Mutations in an antibody Fv modelled against a Bacteroidota ribosomal subunit interface protein

Target, ribosomal subunit interface protein (possibly a single domain): MEKFNLNIKYNKQNLALEVKEYLHHSHQRCKIEVFQDEKLLVSFNPDDHETLSVCQNPAQLDNKLVHLIADKIEEKIDLLG

Starting Fv, heavy chain (HC) and light chain (LC): VH: EVQLVQSGPELKKPGASVKVSCKASGYTSTNYKMNWVRQAPGQGLEWMGWIRTGIGWITYADDFKGRFVFSLDTSVSTAYLQISSLKAEDTAVYYCERKGLRDNWGQGTLVTVSS VL: DIQVTQSPSSLSASVGDRVTITCITSTDISDFLNWYQQKPGKVPKLLISGASSLQPGVPSRFSGSGSGTDFTLTISSLQPEDVATYYCLQVYDQIRTFGQGTKVEIK

The two are predicted to dock like this:
């Protein structure tokens, strides 16, 4: 498991997020999980096209925020590889 | 090995339109995220924007809102840049670049606009 | 838009010299900055992602550093094949911004 932090500005708020990346996903756990204050907000799996697809969205984040988070993770994954 | 192959050079008059293509080859998966970059002769790189699969996922840099349109045809793994109402200052090399885990650039398409 | 100011605009150095190129951003972008090399007549090539991560196949004489607003690309010992224009790109915002470029030549 690897992890890193993201800071995202959205609707004039700063969101401090923690991203956890696992080596493998399973039926119970998506490959990438995003937390705020240890609460799971949204999770992703990589798709066949080198981008992230939403796996779970328990915090019911709106689509614009979800895609902004995914875009930043996609840039950071290139950094870790 | 994935390659991005762009359409050939274009010579156009002001007011015309051009459509540059960028085809992914050597890999069968559909590209979902493509950047476009402009380089005028002797000048630096300008990021124009990107397109991702899904109708609502096109981002244009401010200078490229209007006459510049990105599109995808995923059935042939091809991205397009269309420029309408061409101006002399549109003369440049236009690159497609696939942004993902690895960097990959097309060879560039020279568009020349002159009277 | 996030402004990116790259310096110097050009430089000329001898083989073996240490070369330093700087990018400064108008806002804190964490480490979301990439460095590209464009050799004369060639397409650009990604050298460094995430401010400091070398891409596979990039010689170890290239290094990147910085976080926040100040970023540096260093070539520890300039070689003839390093003659190129170098660009930084901020990838923090959905609208990305290139620096103006730094042309590196051999004396």
């Amino acid at each position: 498991m690897e992890k890193f932090n993201l800071n995202i500005k959205y609707n004039k708020q700063n969101l401090a997020l923690e991203v956890k990346e696992y080596l493998h996903h399973s039926h119970q756990r998506c490959k990438i999980e995003v937390f705020q204050d240890e609460k799971l907000l949204v999770s992703f799996n990589p798709d066949d096209h080198e981008t992230l697809s939403v796996c779970q969205n328990p915090a019911q984040l709106d689509n614009k925020l979800v895609h902004l988070i995914a875009d930043k993770i996609e840039e950071k994954i290139d950094l870790l590889g | 090995e994935v390659q991005l192959v762009q359409s050939g050079p274009e010579l156009k008059k002001p007011g015309a339109s051009v459509k540059v293509s960028c085809k992914a080859s050597g890999y069968t998966s559909t590209n979902y995220k493509m950047n476009w970059v402009r380089q005028a002769p002797g000048q630096g790189l300008e990021w124009m924007g990107w397109i991702r699969t899904g109708i609502g996922w096109i981002t244009y840099a401010d200078d490229f809102k209007g006459r510049f349109v990105f599109s995808l045809d995923t059935s042939v793994s091809t991205a397009y840049l269309q420029i309408s109402s061409l101006k002399a200052e549109d003369t440049a090399v236009y690159y497609c670049e696939r942004k993902g885990l690895r960097d990959n650039w097309g060879q560039g398409t020279l568009v020349t606009v002159s009277s | 838009d996030i402004q990116v100011t790259q310096s110097p605009s050009s430089l000329s150095a001898s083989v073996g010299d240490r070369v330093t190129i700087t990018c400064i951003t108008s806002t804190d972008i964490s480490d979301f900055l990439n460095w590209y090399q464009q050799k004369p007549g060639k397409v650009p090539k990604l050298l460094i992602s995430g401010a400091s991560s070398l891409q596979p196949g990039v010689p170890s004489r290239f290094s990147g550093s910085g976080s926040g607003t100040d970023f540096t690309l260093t070539i520890s010992s300039l070689q003839p094949e390093d003659v190129a224009t170098y660009y930084c790109l901020q990838v923090y915002d959905q609208i990305r911004t290139f620096g103006q470029g730094t042309k590196v030549e051999i004396k």

The starting Fv lay across the target's helical stretch from H67 to K76 and reached the strand residues L6, E50 and L52. Its HC K33, HC R52, HC R98, HC K99 and LC R96 paired with the acidic residues E50, D71, E74 and E75, while LC D31 paired with K76. Residues without an HC or LC prefix belong to the target, and numbering is sequential along each chain. All structures and binding effects described here were predicted by computation, not measured.

Trial 1. When HC N to T at position 31 was introduced, tighter binding was predicted. The asparagine in CDR-H1 had made no stable contact, whereas threonine hydrogen-bonded to D47 and packed against it. Its short, branched side chain probably placed a hydroxyl well for the carboxylate. This design became the running best.

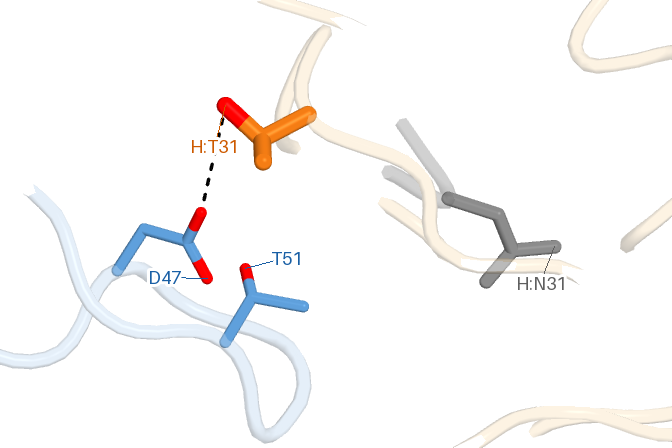
HC N to T at position 31 near D47 and T51, with the old binder overlaid on the new pose, the old side chain gray, the new one orange and target residues blue. Dashes in these pictures mark polar contacts in a single prediction; the description keeps to bonds found in a majority of the models.

Trial 2. With HC G to M at position 26 and LC Y to E at position 92, predicted binding improved relative to the running best. HC M26 grazed D48 and H49, where glycine had made no stable contact. In CDR-L3, LC E92 kept the tyrosine's packing and backbone hydrogen bond with K72 and added a salt bridge to it. The pose also shifted: HC T31 stopped packing on D47, HC R52 traded the L52 backbone for D71, and HC R98 reached the H49 backbone. Neither mutation could be credited alone, and both were carried forward.

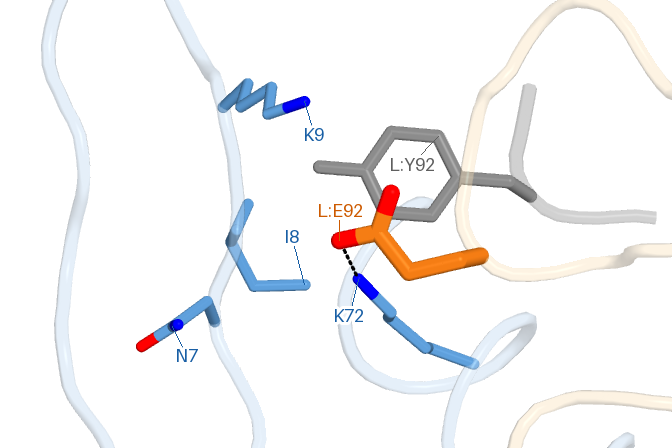
LC Y to E at position 92, with N7, I8, K9 and K72.

Trial 3. The computed annotation for HC Y to M at position 27 was affinity-reducing. Methionine packed against H49, which tyrosine had only brushed, so the contacts did not explain the loss. The aromatic ring may have supported the shape of CDR-H1, and tyrosine was retained.

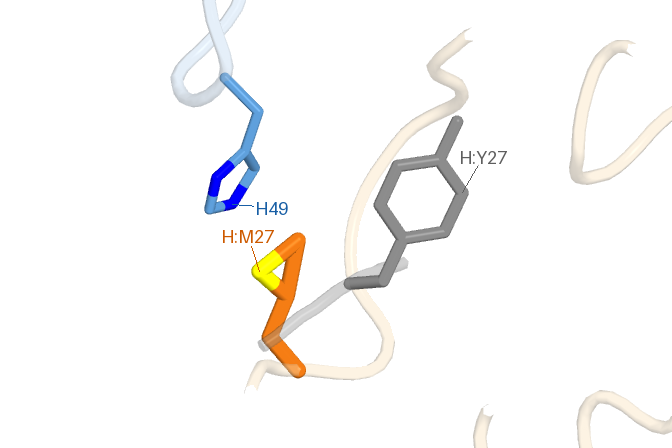
HC Y to M at position 27 beside H49, with the old binder overlaid on the new pose.

Trial 4. Introducing HC R to G at position 98 gave looser predicted binding. Arginine had hydrogen-bonded to the H49 backbone, and glycine made no lasting contact. The mutation also removed a positive charge near an acidic surface and may have made CDR-H3 more flexible. It was discarded.

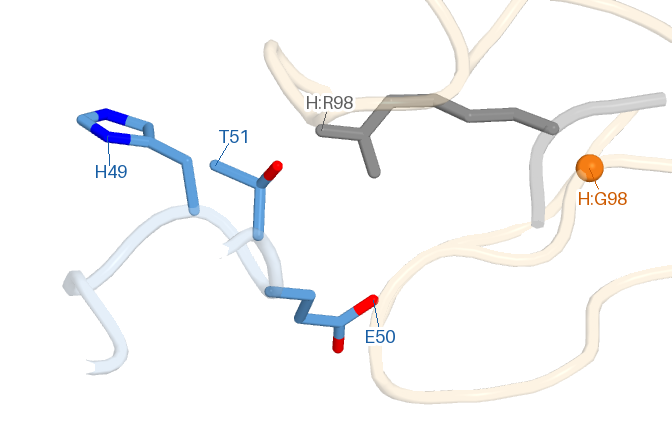
HC R to G at position 98, with H49, E50 and T51.

Trial 5. For HC R to D at position 52 with LC P to R at position 56, modelled binding improved over the running best. In CDR-H2, the arginine's salt bridge to D71 gave way to a hydrogen bond and packing between aspartate and H67. In CDR-L2, proline had rested on G81, whereas arginine hydrogen-bonded to the L80 backbone. The new polar contacts apparently outweighed the lost bridge, although their shares were not separated. Both mutations were kept.

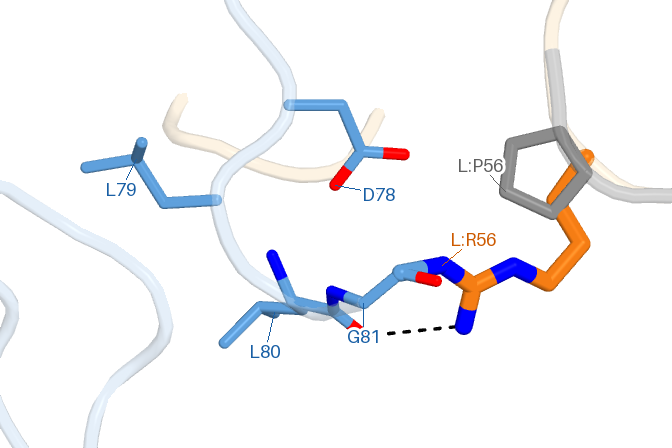
LC P to R at position 56, with D78, L79, L80 and G81.

Trial 6. HC W to Q at position 50 was predicted to reduce affinity. Both residues made only marginal contact with D71, leaving no clear explanation at the interface. The large indole may have braced neighbouring binder side chains, and it stayed in place.

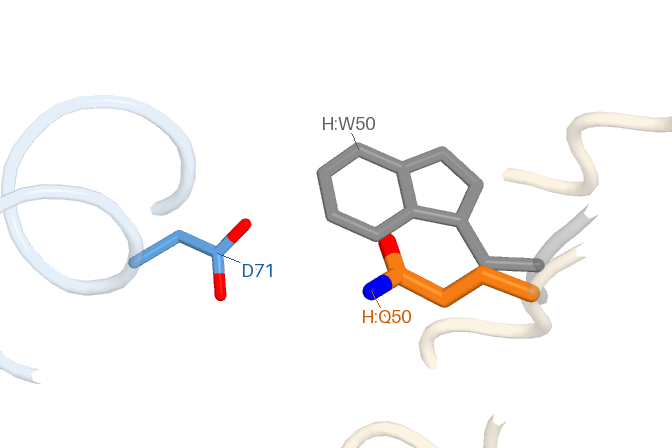
HC W to Q at position 50, with D71.

Trial 7. When HC K to H at position 99 was introduced, looser binding was predicted. Lysine had hydrogen-bonded to the E74 backbone, while histidine instead packed against and hydrogen-bonded to E75. A shorter, mostly neutral side chain probably suited this acidic helix end less well. The running best stood.

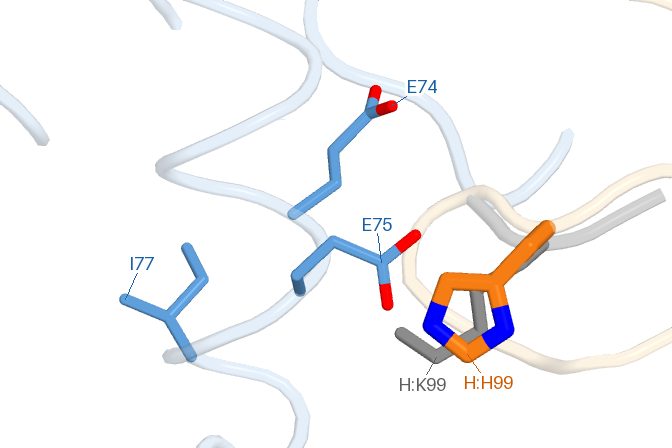
HC K to H at position 99, with E74, E75 and I77.

Trial 8. With HC D to E at position 52 and LC D to Y at position 31, predicted binding fell far below the running best. The longer HC E52 still packed on H67 but lost the hydrogen bond. In CDR-L1, LC Y31 reached the N5 backbone and kept packing on K76, but the salt bridge disappeared, as did the packing of LC F32 on K76. Either mutation could have been responsible, and neither was kept.

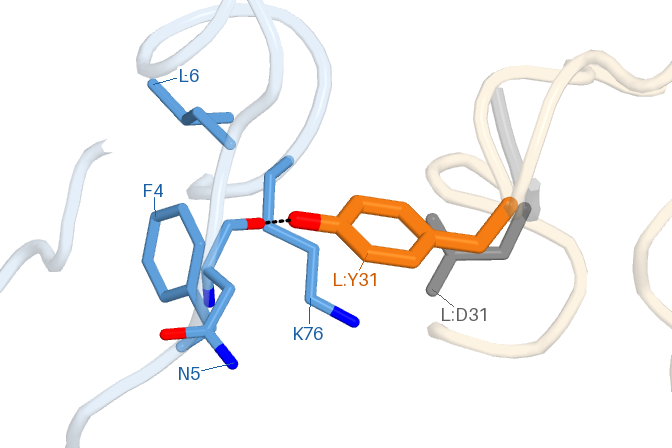
LC D to Y at position 31, with F4, N5, L6 and K76.

Trial 9. The computed annotation for HC W to V at position 57 with LC D to S at position 31 was affinity-reducing. Tryptophan had covered K64 and L68 on the helix, a surface that the small valine seemed unable to reach. LC S31 replaced the aspartate's packing and salt bridge at K76 with a hydrogen bond. The pair was dropped.

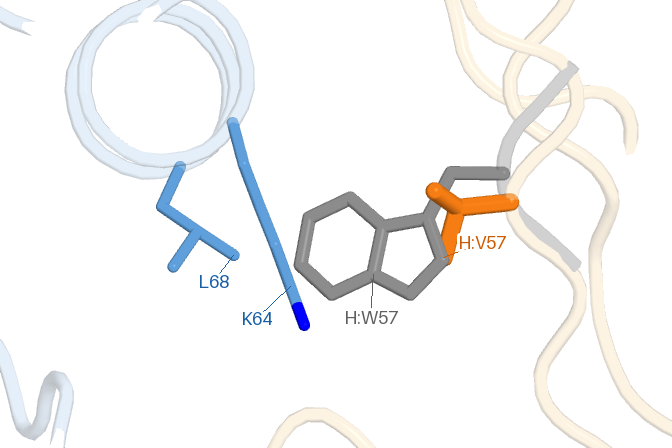
HC W to V at position 57, with K64 and L68.

Trial 10. Introducing HC K to Y at position 33 and HC W to E at position 50 gave much looser predicted binding. HC Y33 packed on D71 but could not supply the lysine's salt bridge. HC E50 lost the tryptophan's slight contact with D71, and HC W57 came off L68. Removing a positive charge and adding a negative one near D71 was probably unfavorable, and both mutations were set aside.

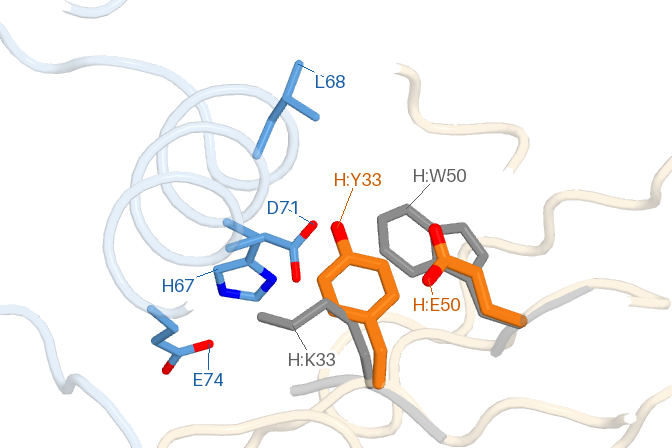
HC K to Y at position 33 and HC W to E at position 50, with H67, L68, D71 and E74.

Trial 11. For HC R to Y at position 102, modelled binding weakened relative to the running best. Tyrosine preserved the packing on E50 and L80 and the hydrogen bond to the L80 backbone, but lost the salt bridge to D78. Charge therefore appeared to matter at this CDR-H3 position, and arginine remained.

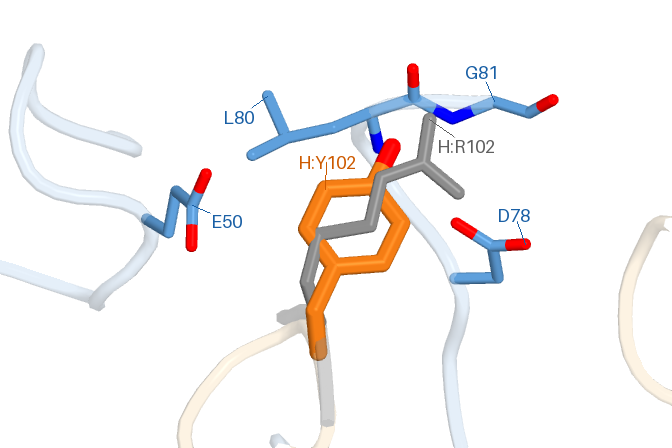
HC R to Y at position 102, with E50, D78, L80 and G81.

Trial 12. HC T to S at position 28 was predicted to be roughly affinity-neutral. Neither small hydroxyl residue held a stable target contact. A distant new hydrogen bond, from LC Q94 to the K9 backbone, brought no evident benefit, and the mutation was not adopted.

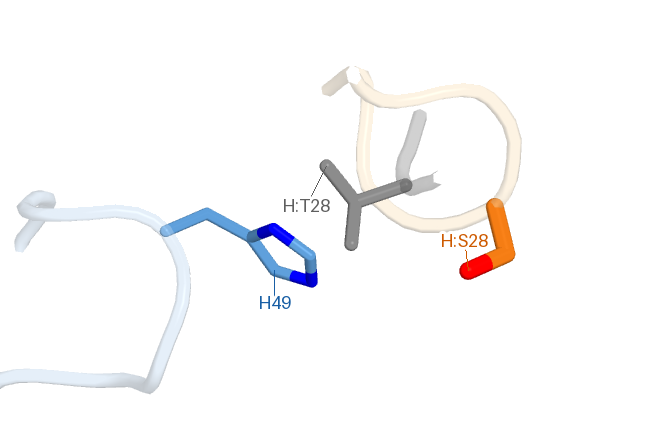
HC T to S at position 28, with H49.

Trial 13. When HC G to S at position 100 and LC D to N at position 31 were introduced, predicted binding held about steady. Glycine had skimmed E50, T51 and E74, while serine hydrogen-bonded to the E50 backbone and packed on T51. LC N31 offered K76 a hydrogen bond in place of packing and a salt bridge. Gains and losses may have cancelled, or both may have been minor. Neither mutation was carried forward.

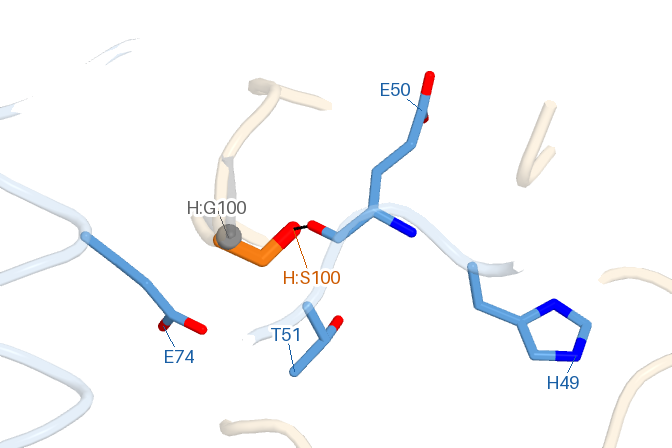
HC G to S at position 100, with H49, E50, T51 and E74.

Trial 14. With LC D to F at position 31, predicted binding was essentially unchanged from the running best. Phenylalanine packed on F4 and K76, perhaps offsetting the loss of the salt bridge and of the LC F32 contact with K76. Tolerance of an aromatic ring here cast suspicion on HC E52 in trial 8. Aspartate was retained.

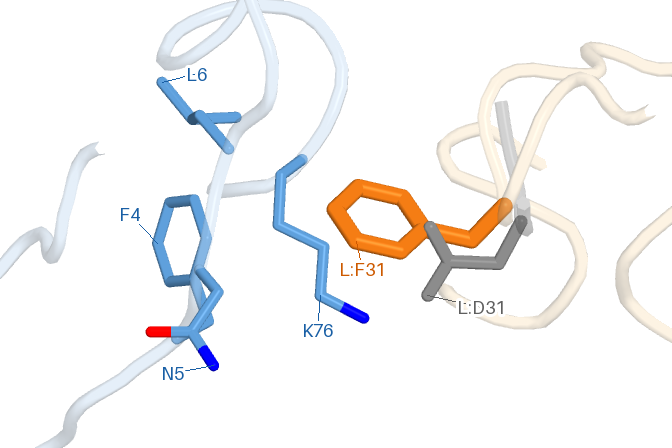
LC D to F at position 31, with F4, N5, L6 and K76.

Trial 15. The computed annotation for HC L to H at position 101 with LC S to Y at position 53 was strongly affinity-reducing. Leucine in CDR-H3 had nestled among P46, E50, T51, L52, E74, L79 and L80, with a backbone-to-backbone hydrogen bond to E50. Histidine kept only the packing on E50 and L80. LC Y53 packed on D78, where serine had made no stable contact. A polar ring fitting poorly in a largely hydrophobic pocket was the likelier cause, though it was not tested alone. Both were discarded.

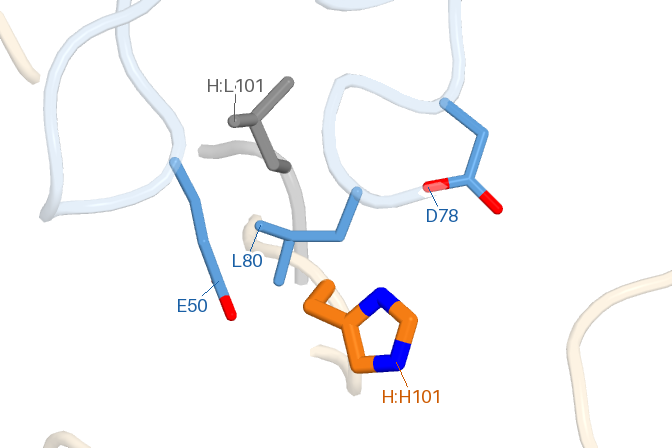
HC L to H at position 101 near E50, D78 and L80, with the old binder overlaid on the new pose.

Trial 16. Introducing HC D to E at position 52 and HC L to M at position 101 gave far looser predicted binding. HC E52 kept the hydrogen bond to H67 but not the packing, and HC I55 left N63. HC M101 retained the backbone bond and packing on P46, E50 and T51, but lost L52, E74, L79 and L80. Side-chain length and branching may thus have mattered even in conservative exchanges. The two effects were not separable, and the running best stood.

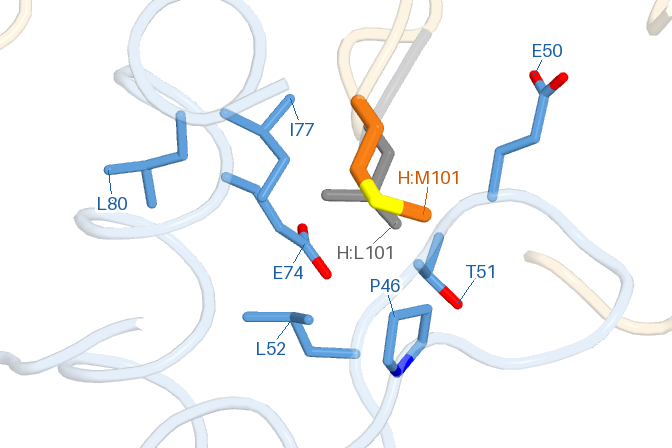
HC L to M at position 101, with P46, E50, T51, L52, E74, I77 and L80.

Trial 17. For LC D to S at position 31 with LC S to T at position 53, modelled binding stayed about level with the running best. LC S31 again exchanged packing and a salt bridge at K76 for a hydrogen bond, while LC T53 gained light contact with K76 and D78. This suggested that the loss in trial 9 came mainly from removing HC W57. The pair was not adopted.

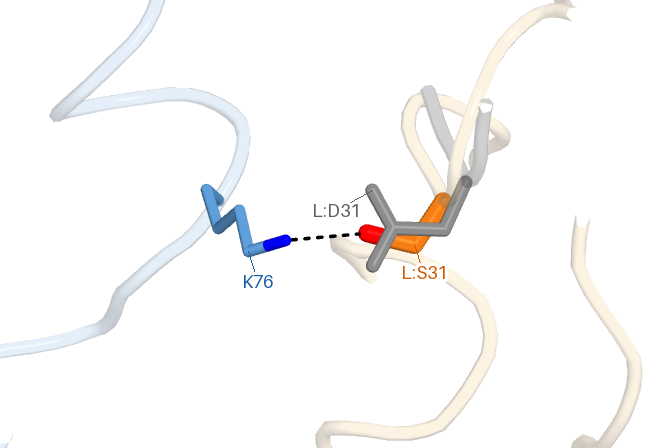
LC D to S at position 31, with K76.

Trial 18. HC K to R at position 99 was predicted to enhance affinity. Arginine kept the lysine's hydrogen bond to the E74 backbone and added packing and a salt bridge with E75. Elsewhere, HC T31 gained a hydrogen bond to the L52 backbone. The long, charged side chain probably served both glutamates at once, which histidine had not done. The mutation was kept.

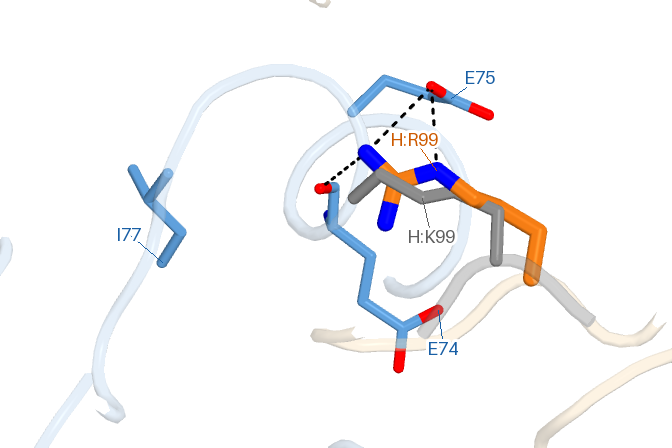
HC K to R at position 99, with E74, E75 and I77.

The design from trial 18 was the best overall, with a confidently modelled interface and far better predicted binding than the start. It carried HC M26, HC T31, HC D52, HC R99, LC R56 and LC E92.

Final Fv: VH: EVQLVQSGPELKKPGASVKVSCKASMYTSTTYKMNWVRQAPGQGLEWMGWIDTGIGWITYADDFKGRFVFSLDTSVSTAYLQISSLKAEDTAVYYCERRGLRDNWGQGTLVTVSS VL: DIQVTQSPSSLSASVGDRVTITCITSTDISDFLNWYQQKPGKVPKLLISGASSLQRGVPSRFSGSGSGTDFTLTISSLQPEDVATYYCLQVEDQIRTFGQGTKVEIK

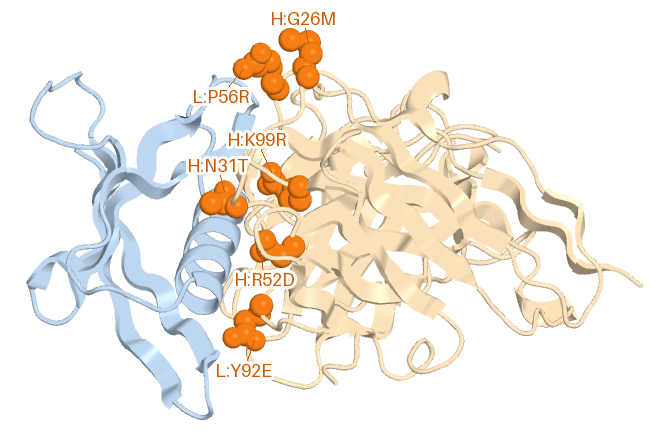
The final complex, with the target pale blue, the binder pale orange and side chains that differ from the start as orange spheres.

For this target, the predictions favored a positively charged CDR-H3 around a hydrophobic anchor: HC R98 at the H49 and E50 backbone, HC R99 at E74 and E75, HC R102 at D78, and HC L101 in the pocket lined by P46, L52, I77 and L80. Along the helix, they favored a lysine at HC 33 for D71, a short acid at HC 52 for H67, a large aromatic at HC 57 over K64 and L68, and an acid at LC 92 for K9 and K72. These four assignments and the leucine anchor rested on paired mutations and were less certain. Threonine was preferred to asparagine at HC 31, while HC 28 and LC 31 tolerated change. The predictions disfavored removing positive charge from CDR-H3, replacing HC Y27 or HC W50 despite their sparse contacts, and combinations that lengthened HC D52 or replaced HC L101.